Nanobody substitutions against an HTH luxR-type domain-containing protein

The target was an HTH luxR-type domain-containing protein from Alphaproteobacteria.

Target sequence: MTGDDPLAVDADEEARLRELMRLLRKADAAAGAEEELIGEFRIPRSRIPERHIEGIRTLTKTEAAVLRFLGWGRANADIATLLVISENTVRVHLNNMCRKLELDGVRELNALAGLFFHPLT

Starting nanobody, numbered sequentially along the chain: QVQLVESGGGSVQAGGSLRLSCVASGDTSGLYIMGWFRQAPGKEREGVAALFVRTGDTYYADSVKGRFTVSLDNAKNTVYLQMNSLKPEDTALYYCAAGDLPSVMSGGAPLYFYWGQGTQVTVSA

Folding the sequences together gives this model.
């Protein structure tokens, strides 16, 4: 027998789930008409947690570039090479972004960078 | 494939100026970043300047900031390095390098996949 996974829901729950997903897509489409500029990239506002909007707007050009390369999976050494800076300077930028975005550390920053820039779509 | 050919190197006295050119040929439509690197004898290759093709954004090593300017002429597929107020410490073999977007986006690929053969810059005291 099937376990408790989403594929085993009954018809009424399927209908409710389908309707919920439709409403979420409609809300995302409406929010996606608004974008935030992070460096050279326009990111739909629906991808950006509300609590981070103000902090994102304070990122410098260099911080935005670091964030994008981080989201593309580049290690600190690679980012340093691309931007012609030291690895320690990259770490300073990472820490500054964590502060501006009120994050506990680089792991959360990596997750946000992936959310913004990973080619999931 | 992309081929990069540098020119404009030479000898100059301290305080002088030189302008390096790097002509890109081949399938250049995917280029994302272009940069200048240098290597002095017995030293590791180091980055000097980078230019992001799509935005024109530039970045410079601290040792050259304010003295060197990188620029791009899209019509000629040529990146330039204007070097002013040259110092003996700037003596090195200067390389042009480029990376395309897929390479920069891939976590495992080389960042700068294309390299020129280099042009020598010598600055005497």
């Amino acid at each position: 027998m099937t376990g408790d996974d989403p594929l085993a829901v009954d018809a009424d729950e399927e209908a409710r789930l389908r309707e919920l997903m439709r409403l979420l897509r409609k809300a995302d489409a409406a929010a996606g008409a608004e974008e935030e500029l992070i460096g050279e990239f326009r990111i739909p506002r629906s991808r950006i947690p509300e609590r981070h909007i103000e902090g994102i707007r304070t990122l410098t050009k260099t911080e935005a570039a670091v964030l994008r390369f981080l989201g593309w999976g580049r290690a600190n050494a690679d980012i340093a090479t691309l931007l012609v800076i030291s690895e320690n300077t990259v770490r300073v930028h990472l820490n500054n972004m964590c502060r501006k975005l009120e994050l506990d550390g680089v792991r959360e920053l990596n997750a946000l960078a992936g959310l913004f820039f990973h080619p999931l779509t | 494939q992309v081929q990069l050919v540098e020119s404009g190197g030479g000898s100059v006295q301290a305080g002088g100026s030189l302008r390096l050119s790097c002509v890109a040929s081949g399938d250049t439509s995917g280029l994302y970043i272009m940069g200048w690197f240098r290597q002095a004898p017995g030293k590791e290759r180091e980055g000097v300047a980078a230019l992001f093709v799509r935005t024109g954004d530039t970045y410079y090593a601290d040792s050259v900031k304010g003295r060197f300017t990188v620029s791009l002429d899209n019509a000629k597929n040529t990146v330039y390095l204007q070097m002013n107020s040259l110092k003996p410490e700037d003596t090195a073999l200067y390389y042009c390098a480029a990376g395309d977007l897929p390479s920069v986006m891939s976590g495992g690929a080389p960042l700068y996949f294309y390299w020129g053969q280099g042009t020598q810059v010598t600055v005497s005291a």

All structures and effects described here were computed, and none was measured by experiment.

1. The first mutant had tyrosine in place of Ala50 and serine in place of Asp57, both in CDR2. Ala50 had grazed target Leu82 and Val84, while Asp57 formed a salt bridge with target Lys61. Predicted affinity was far lower, and the starting design remained the baseline. No reliable pose emerged, so crowding at position 50 and loss of the salt bridge were both possible causes.

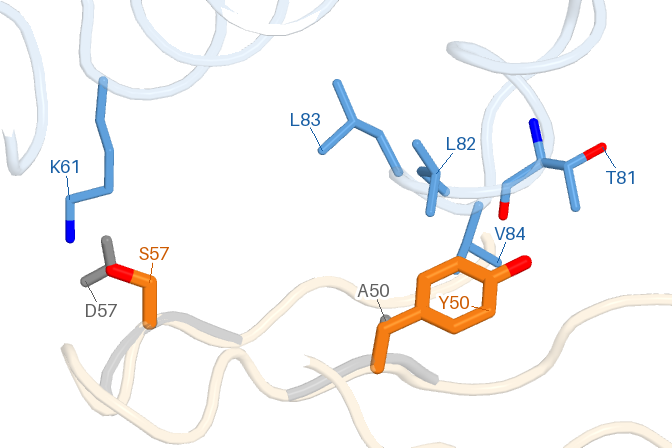
Tyr50 and Ser57 overlaid on the baseline pose near target Lys61, Leu82 and Val84, with old side chains gray, new ones orange and target residues blue. Only one of the repeated predictions is pictured each time, with dashes for its possible hydrogen bonds; the text follows the consensus of the predictions, so the two can differ.

2. Leucine was put in place of Phe52, a CDR2 residue that lay against target Phe69 and Leu83. This mutant outperformed the baseline in silico and replaced it. Leu52 made no lasting contact, but binder Ala50 now packed on target Val84, and binder Tyr112 gained packing and a hydrogen bond to the backbone of target Leu82. Removing the ring may have let these neighbors settle closer.

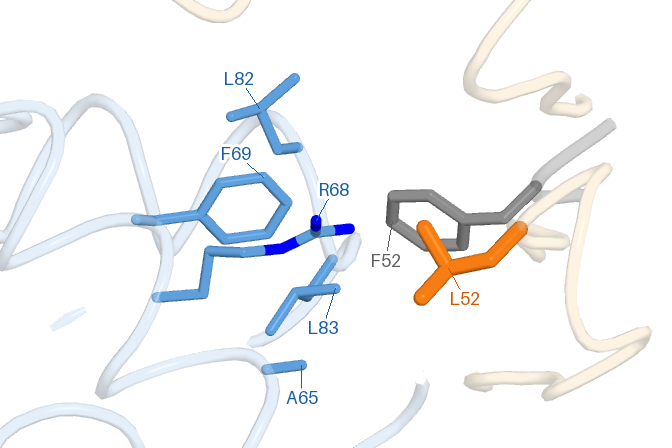
Leucine in place of Phe52, with target Phe69, Leu82 and Leu83.

3. This mutant combined aspartate in place of Thr55 with isoleucine in place of Tyr112. Thr55 had touched target Glu40, and Tyr112, in CDR3, had engaged target Leu82. The pair was far inferior by the score. The pose shifted, and neither new residue held a contact. Isoleucine cannot supply a side-chain hydrogen bond, and aspartate may have been repelled by Glu40.

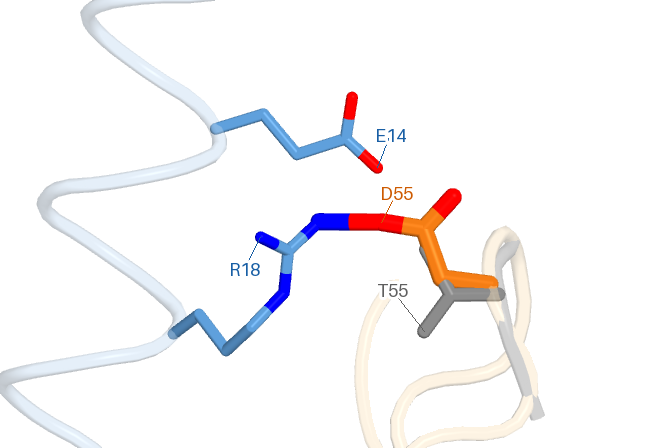
Aspartate in place of Thr55 with target Glu14 and Arg18, the old binder overlaid on the new pose.

4. Glutamate went in place of Arg54 in CDR2, and glycine in place of Ala109 in CDR3. Neither original residue had a persistent contact in the baseline. Predicted affinity was higher, and both substitutions were carried forward. Glu54 packed on target Phe41 and formed a salt bridge with target Arg68, which lost its hydrogen bond to binder Tyr32. Binder Leu52 and Thr55 also reached Phe41. Charge pairing was a plausible explanation, although Gly109, which made no steady contact, could have contributed through loop flexibility.

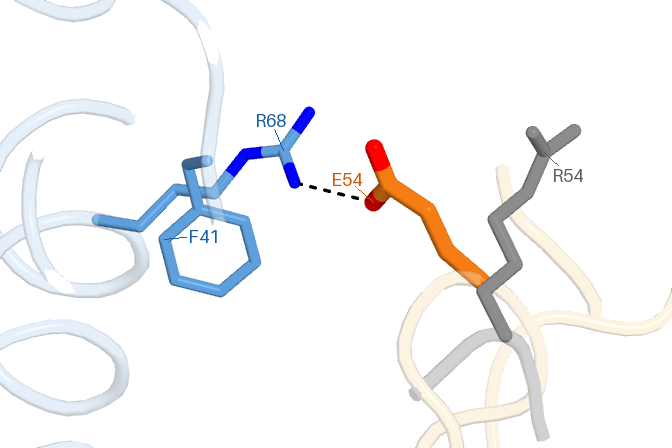
Glutamate in place of Arg54, with target Phe41 and Arg68.

5. Methionine in place of Tyr32 was paired with aspartate in place of Leu111. Tyr32, in CDR1, had rested on target Phe69 and Trp72, and Leu111, in CDR3, on target Asp78, Thr81 and Leu82. The mutant underperformed in silico. In a shifted pose, Met32 kept only Trp72, and Asp111 exchanged the leucine's packing for a salt bridge with target Arg74. That ion pair apparently did not make up for the lost packing.

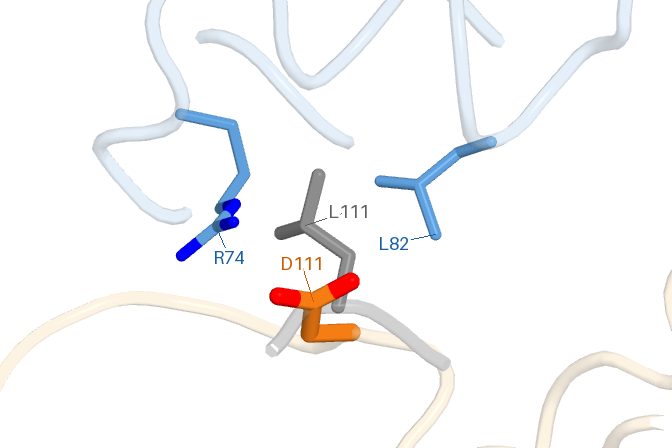
Aspartate in place of Leu111 with target Arg74 and Leu82, the old binder overlaid on the new pose.

6. Next came tyrosine in place of Leu111 and glutamine in place of Tyr112. Together the original residues had covered target Asp78, Thr81 and Leu82. These substitutions were expected to hurt greatly. The complex could not be modelled with confidence, leaving it uncertain whether added bulk at 111 or the missing ring at 112 mattered more.

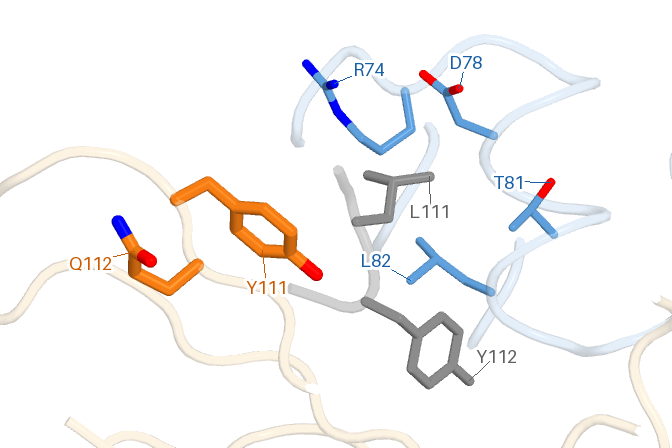
Tyr111 and Gln112 overlaid on the baseline pose near target Arg74, Asp78, Thr81 and Leu82.

7. Valine was tried in place of Leu52, with tyrosine in place of Glu54. Both original residues had touched target Phe41, and Glu54 also paired with target Arg68. Predicted affinity was much lower. The binder moved, Val52 had no stable contact, and Tyr54 only brushed target Glu40. Losing the salt bridge and the Phe41 packing together probably loosened CDR2.

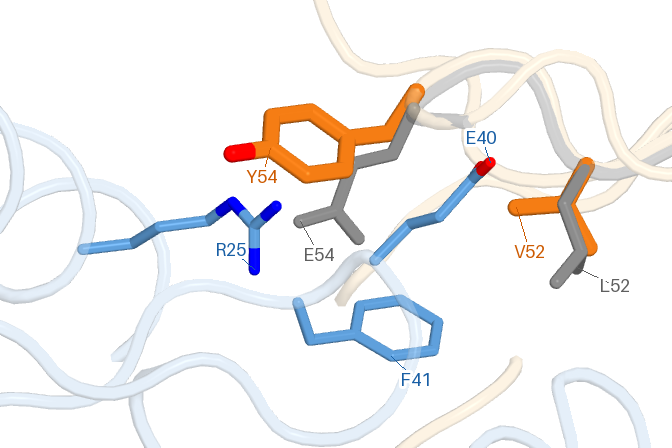
Val52 and Tyr54 with target Arg25, Glu40 and Phe41, the old binder overlaid on the new pose.

8. Aspartate in place of Thr55 was now tested alone. In this baseline the threonine packed on target Glu40 and Phe41. The mutant was inferior by the score. Asp55 lost Phe41 and sat close to the negative charge of Glu40, while the salt bridge from binder Glu54 to target Arg68 disappeared. With binder Asp57 already near Glu40, another acid probably added repulsion.

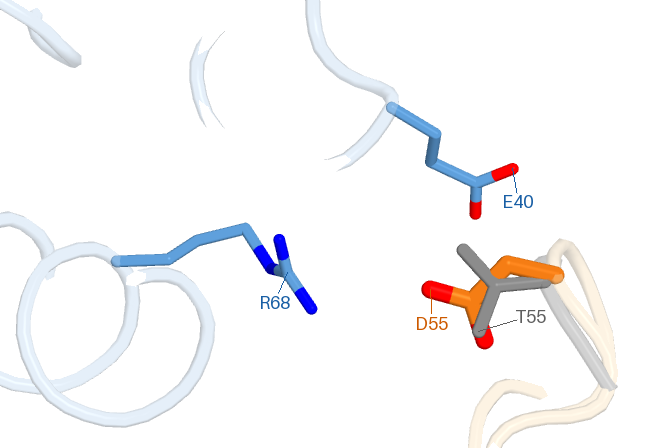
Aspartate in place of Thr55 with target Glu40 and Arg68, the old binder overlaid on the new pose.

9. This mutant carried threonine in place of Ile33 in CDR1 and glutamine in place of Met105 in CDR3. Ile33 had contacted target Leu82, and Met105 target Trp72. It was superior by the score and became the baseline. Thr33 scarcely reached Leu82, but Gln105 kept Trp72, added target Pro119 and made a backbone hydrogen bond to target Arg74. Binder Leu52 moved from target Phe41 to Phe69. The added CDR3 contacts may explain the gain, though neither substitution was tested separately.

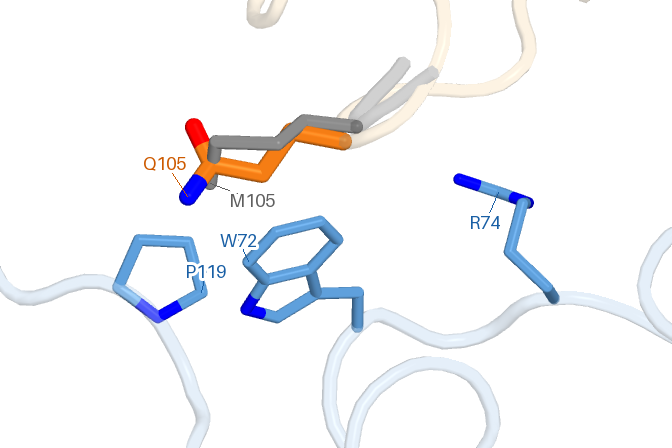
Glutamine in place of Met105, with target Trp72, Arg74 and Pro119.

10. Arginine was placed alone in place of Tyr32, whose ring lay on target Phe69 and Trp72. The mutant underperformed badly in silico. Arg32 found no steady partner, the pose shifted, and binder Val104 lost target Phe69 and its backbone hydrogen bond to target Arg74. A flexible cation seemed a poor match for this aromatic patch, perhaps partly because target Arg68 was nearby.

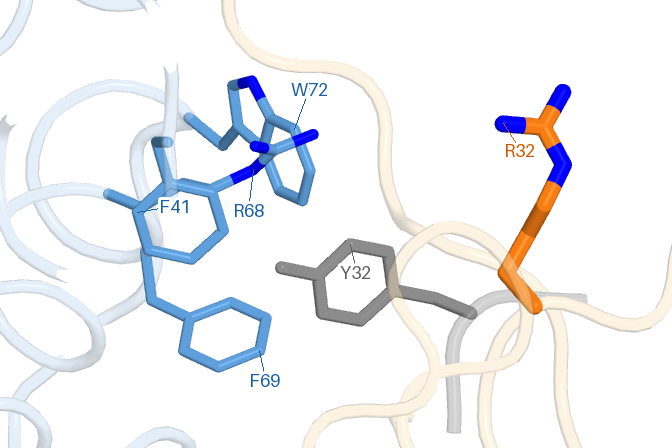
Arginine in place of Tyr32, with target Phe41, Arg68, Phe69 and Trp72.

11. Proline in place of Ala50 was combined with threonine in place of Ser106. Ala50 had packed on target Val84, and Ser106, in CDR3, had made a backbone hydrogen bond to target Arg74. Predicted affinity fell sharply, and no dependable pose was found. Proline restricts the backbone and threonine adds a branch beside it, so either could have distorted the binder.

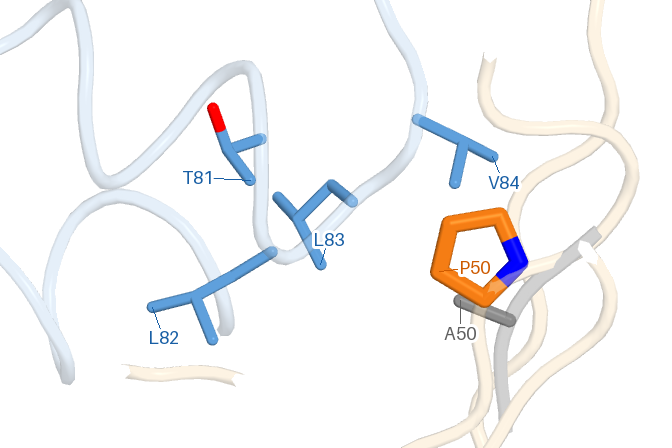
Proline in place of Ala50, overlaid on the baseline pose near target Leu82, Leu83 and Val84.

12. The substitutions here were isoleucine in place of Leu52 and leucine in place of Gly107. Leu52 had touched target Phe69, while Gly107, in CDR3, lay just within reach of target Arg74. The mutant was much inferior by the score. Its placement was too uncertain to show a cause, although branching near the backbone at 52 or added bulk at 107 might have interfered.

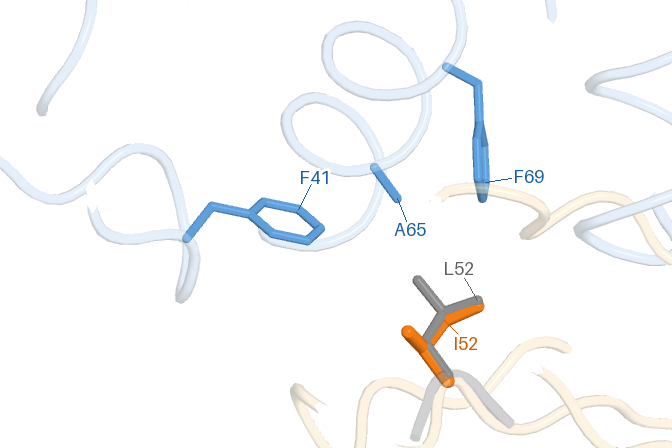
Isoleucine in place of Leu52, overlaid on the baseline pose near target Phe41, Ala65 and Phe69.

13. Tryptophan went in place of Tyr59, and isoleucine in place of Leu111. Tyr59, in CDR2, had spanned target Thr62, Ala65 and Leu83, and Leu111 had covered target Asp78, Thr81 and Leu82. The pair was expected to hurt severely. No trustworthy pose resulted. Both substitutions kept the general chemistry, which suggested that shape mattered at one or both sites.

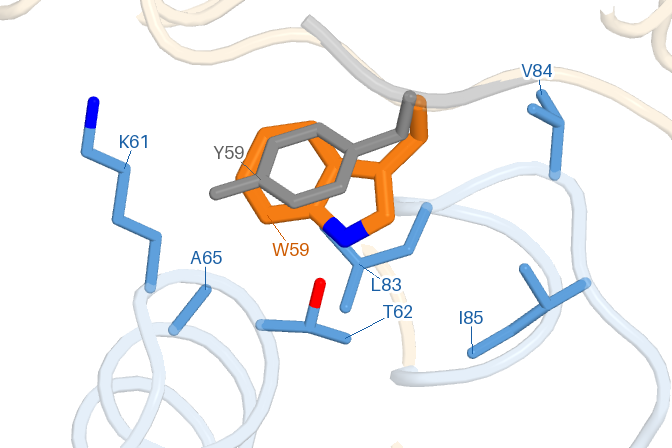
Tryptophan in place of Tyr59, overlaid on the baseline pose near target Thr62, Ala65 and Leu83.

14. Within CDR3, lysine was put in place of Leu101 and glutamate in place of Ser106. Leu101 had packed on target Trp72, and the backbone of Ser106 had bonded to target Arg74. Predicted affinity was far lower. Lys101 still touched Trp72, but Glu106 held no contact despite its charge being opposite to that of Arg74. Binder Val104 lost both Arg74 and target Phe69, suggesting that the loop had been displaced.

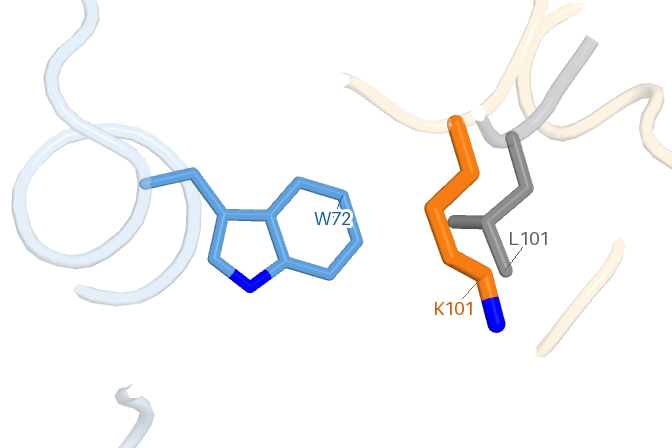
Lysine in place of Leu101, with target Trp72.

15. Tyrosine in place of Gly107 was the sole substitution, at a position that had only skimmed target Arg74. The mutant underperformed by a wide margin in silico. Tyr107 packed on target Trp72, Gly73, His118 and Pro119 and hydrogen-bonded to the Gly73 backbone. However, binder Val104 lost target Phe69 and Trp72, and binder Tyr59 lost target Ala65. The new peripheral contacts apparently came at the expense of more valuable central packing.

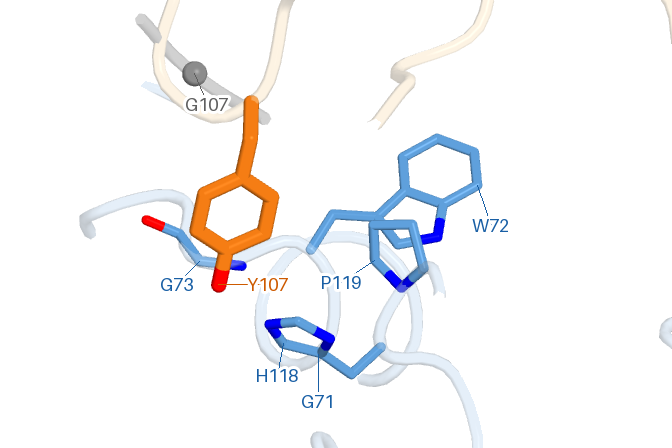
Tyrosine in place of Gly107 with target Trp72, Gly73, His118 and Pro119, the old binder overlaid on the new pose.

16. Phenylalanine in place of Tyr32 was paired with isoleucine in place of Ala50. Tyr32 had contacted target Phe69 and Trp72, and Ala50 target Val84. This mutant was inferior by the score. Phe32 kept both aromatic partners and added target Arg68, while Ile50 kept Val84. Binder Leu52, Glu54 and Thr55 each lost a contact, so the larger residue at 50 may have nudged CDR2, though the missing tyrosine hydroxyl could also have mattered.

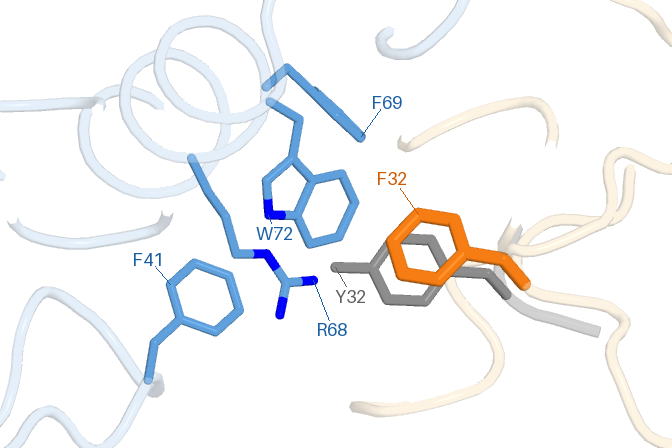
Phenylalanine in place of Tyr32, with target Phe41, Arg68, Phe69 and Trp72.

17. Arginine was tested in place of Leu111, which had packed on target Asp78, Thr81 and Leu82. The substitution was expected to hurt greatly. Arg111 did not pair with Asp78 and instead lay against the like-charged target Arg74. Binder Val104 lost its hold on target Phe69, Trp72 and Arg74. Repulsion may have added to the loss of leucine's fit, a loss shared by every mutant at this position.

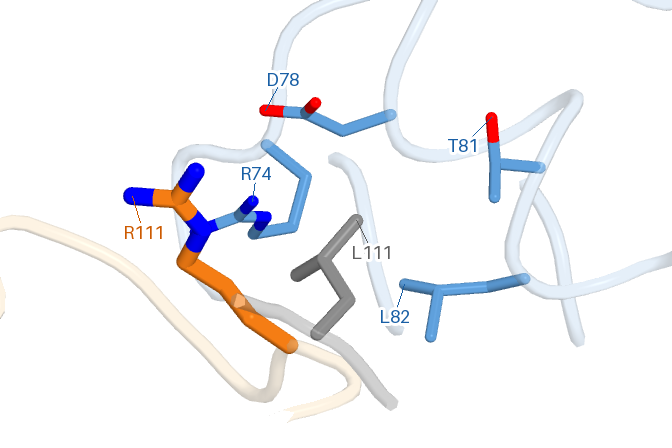
Arginine in place of Leu111, with target Arg74, Asp78, Thr81 and Leu82.

18. Tryptophan in place of Tyr32 came with threonine in place of Asp57. Tyr32 had rested on target Phe69 and Trp72, and Asp57 had touched target Lys61 while lying near target Glu40. Predicted affinity was much lower. Trp32 kept both aromatic contacts and Thr57 hydrogen-bonded to Glu40, but Lys61 was released, and binder Leu52, Glu54 and Gln105 each lost a contact. These changes did not clearly explain so large a drop.

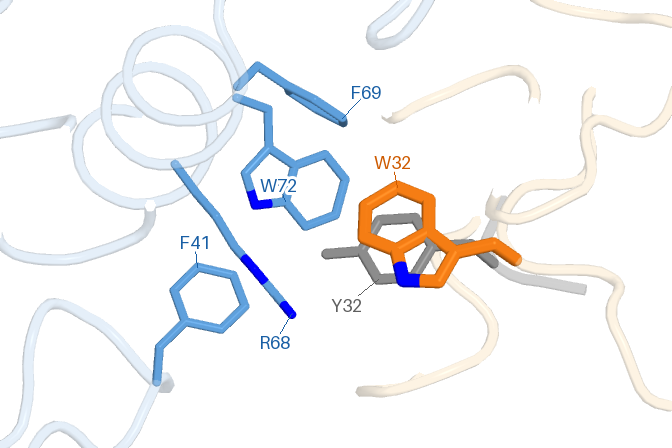
Tryptophan in place of Tyr32, with target Phe41, Arg68, Phe69 and Trp72.

The best design was mutant 9, whose predicted affinity was far higher than that of the start and whose interface was modelled with confidence. It carried Thr33, Leu52, Glu54, Gln105 and Gly109.

Final sequence: QVQLVESGGGSVQAGGSLRLSCVASGDTSGLYTMGWFRQAPGKEREGVAALLVETGDTYYADSVKGRFTVSLDNAKNTVYLQMNSLKPEDTALYYCAAGDLPSVQSGGGPLYFYWGQGTQVTVSA

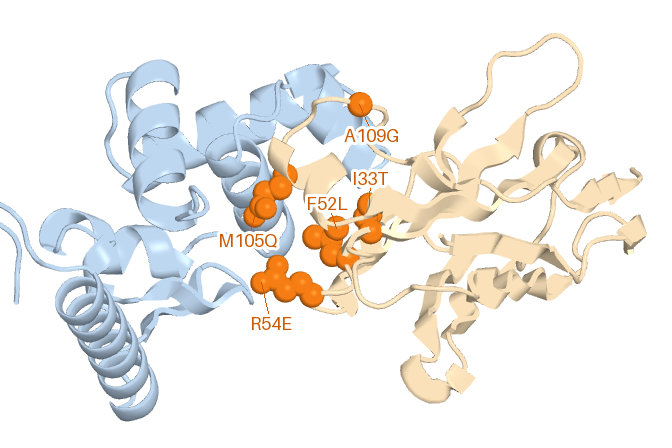
The final complex, with the target pale blue, the binder pale orange and the side chains that differ from the start as orange spheres.

The predictions favored close, uncharged packing on target Phe69 and Trp72, supplied by binder Tyr32, Leu52, Leu101, Val104 and Gln105. On the target surface around Thr81, Leu82, Leu83 and Val84, they favored a small residue at binder position 50, leucine at 111 and tyrosines at 59 and 112. Target Arg74 was held by backbone hydrogen bonds from binder residues 104 to 106, with glycine retained at 107. In CDR2, the preferred arrangement placed glutamate at 54 opposite target Arg68, neutral threonine at 55 beside target Glu40 and Phe41, and aspartate at 57 by target Lys61. Several of these preferences rested on paired substitutions and remained tentative.

The single substitutions gave the clearest guidance. The predictions disfavored phenylalanine at binder position 52 relative to leucine, an acid at 55, arginine at 32 or 111, and a bulky ring at 107. New contacts did not pay off in the models when they came with the loss of Val104's packing on the target's aromatic patch.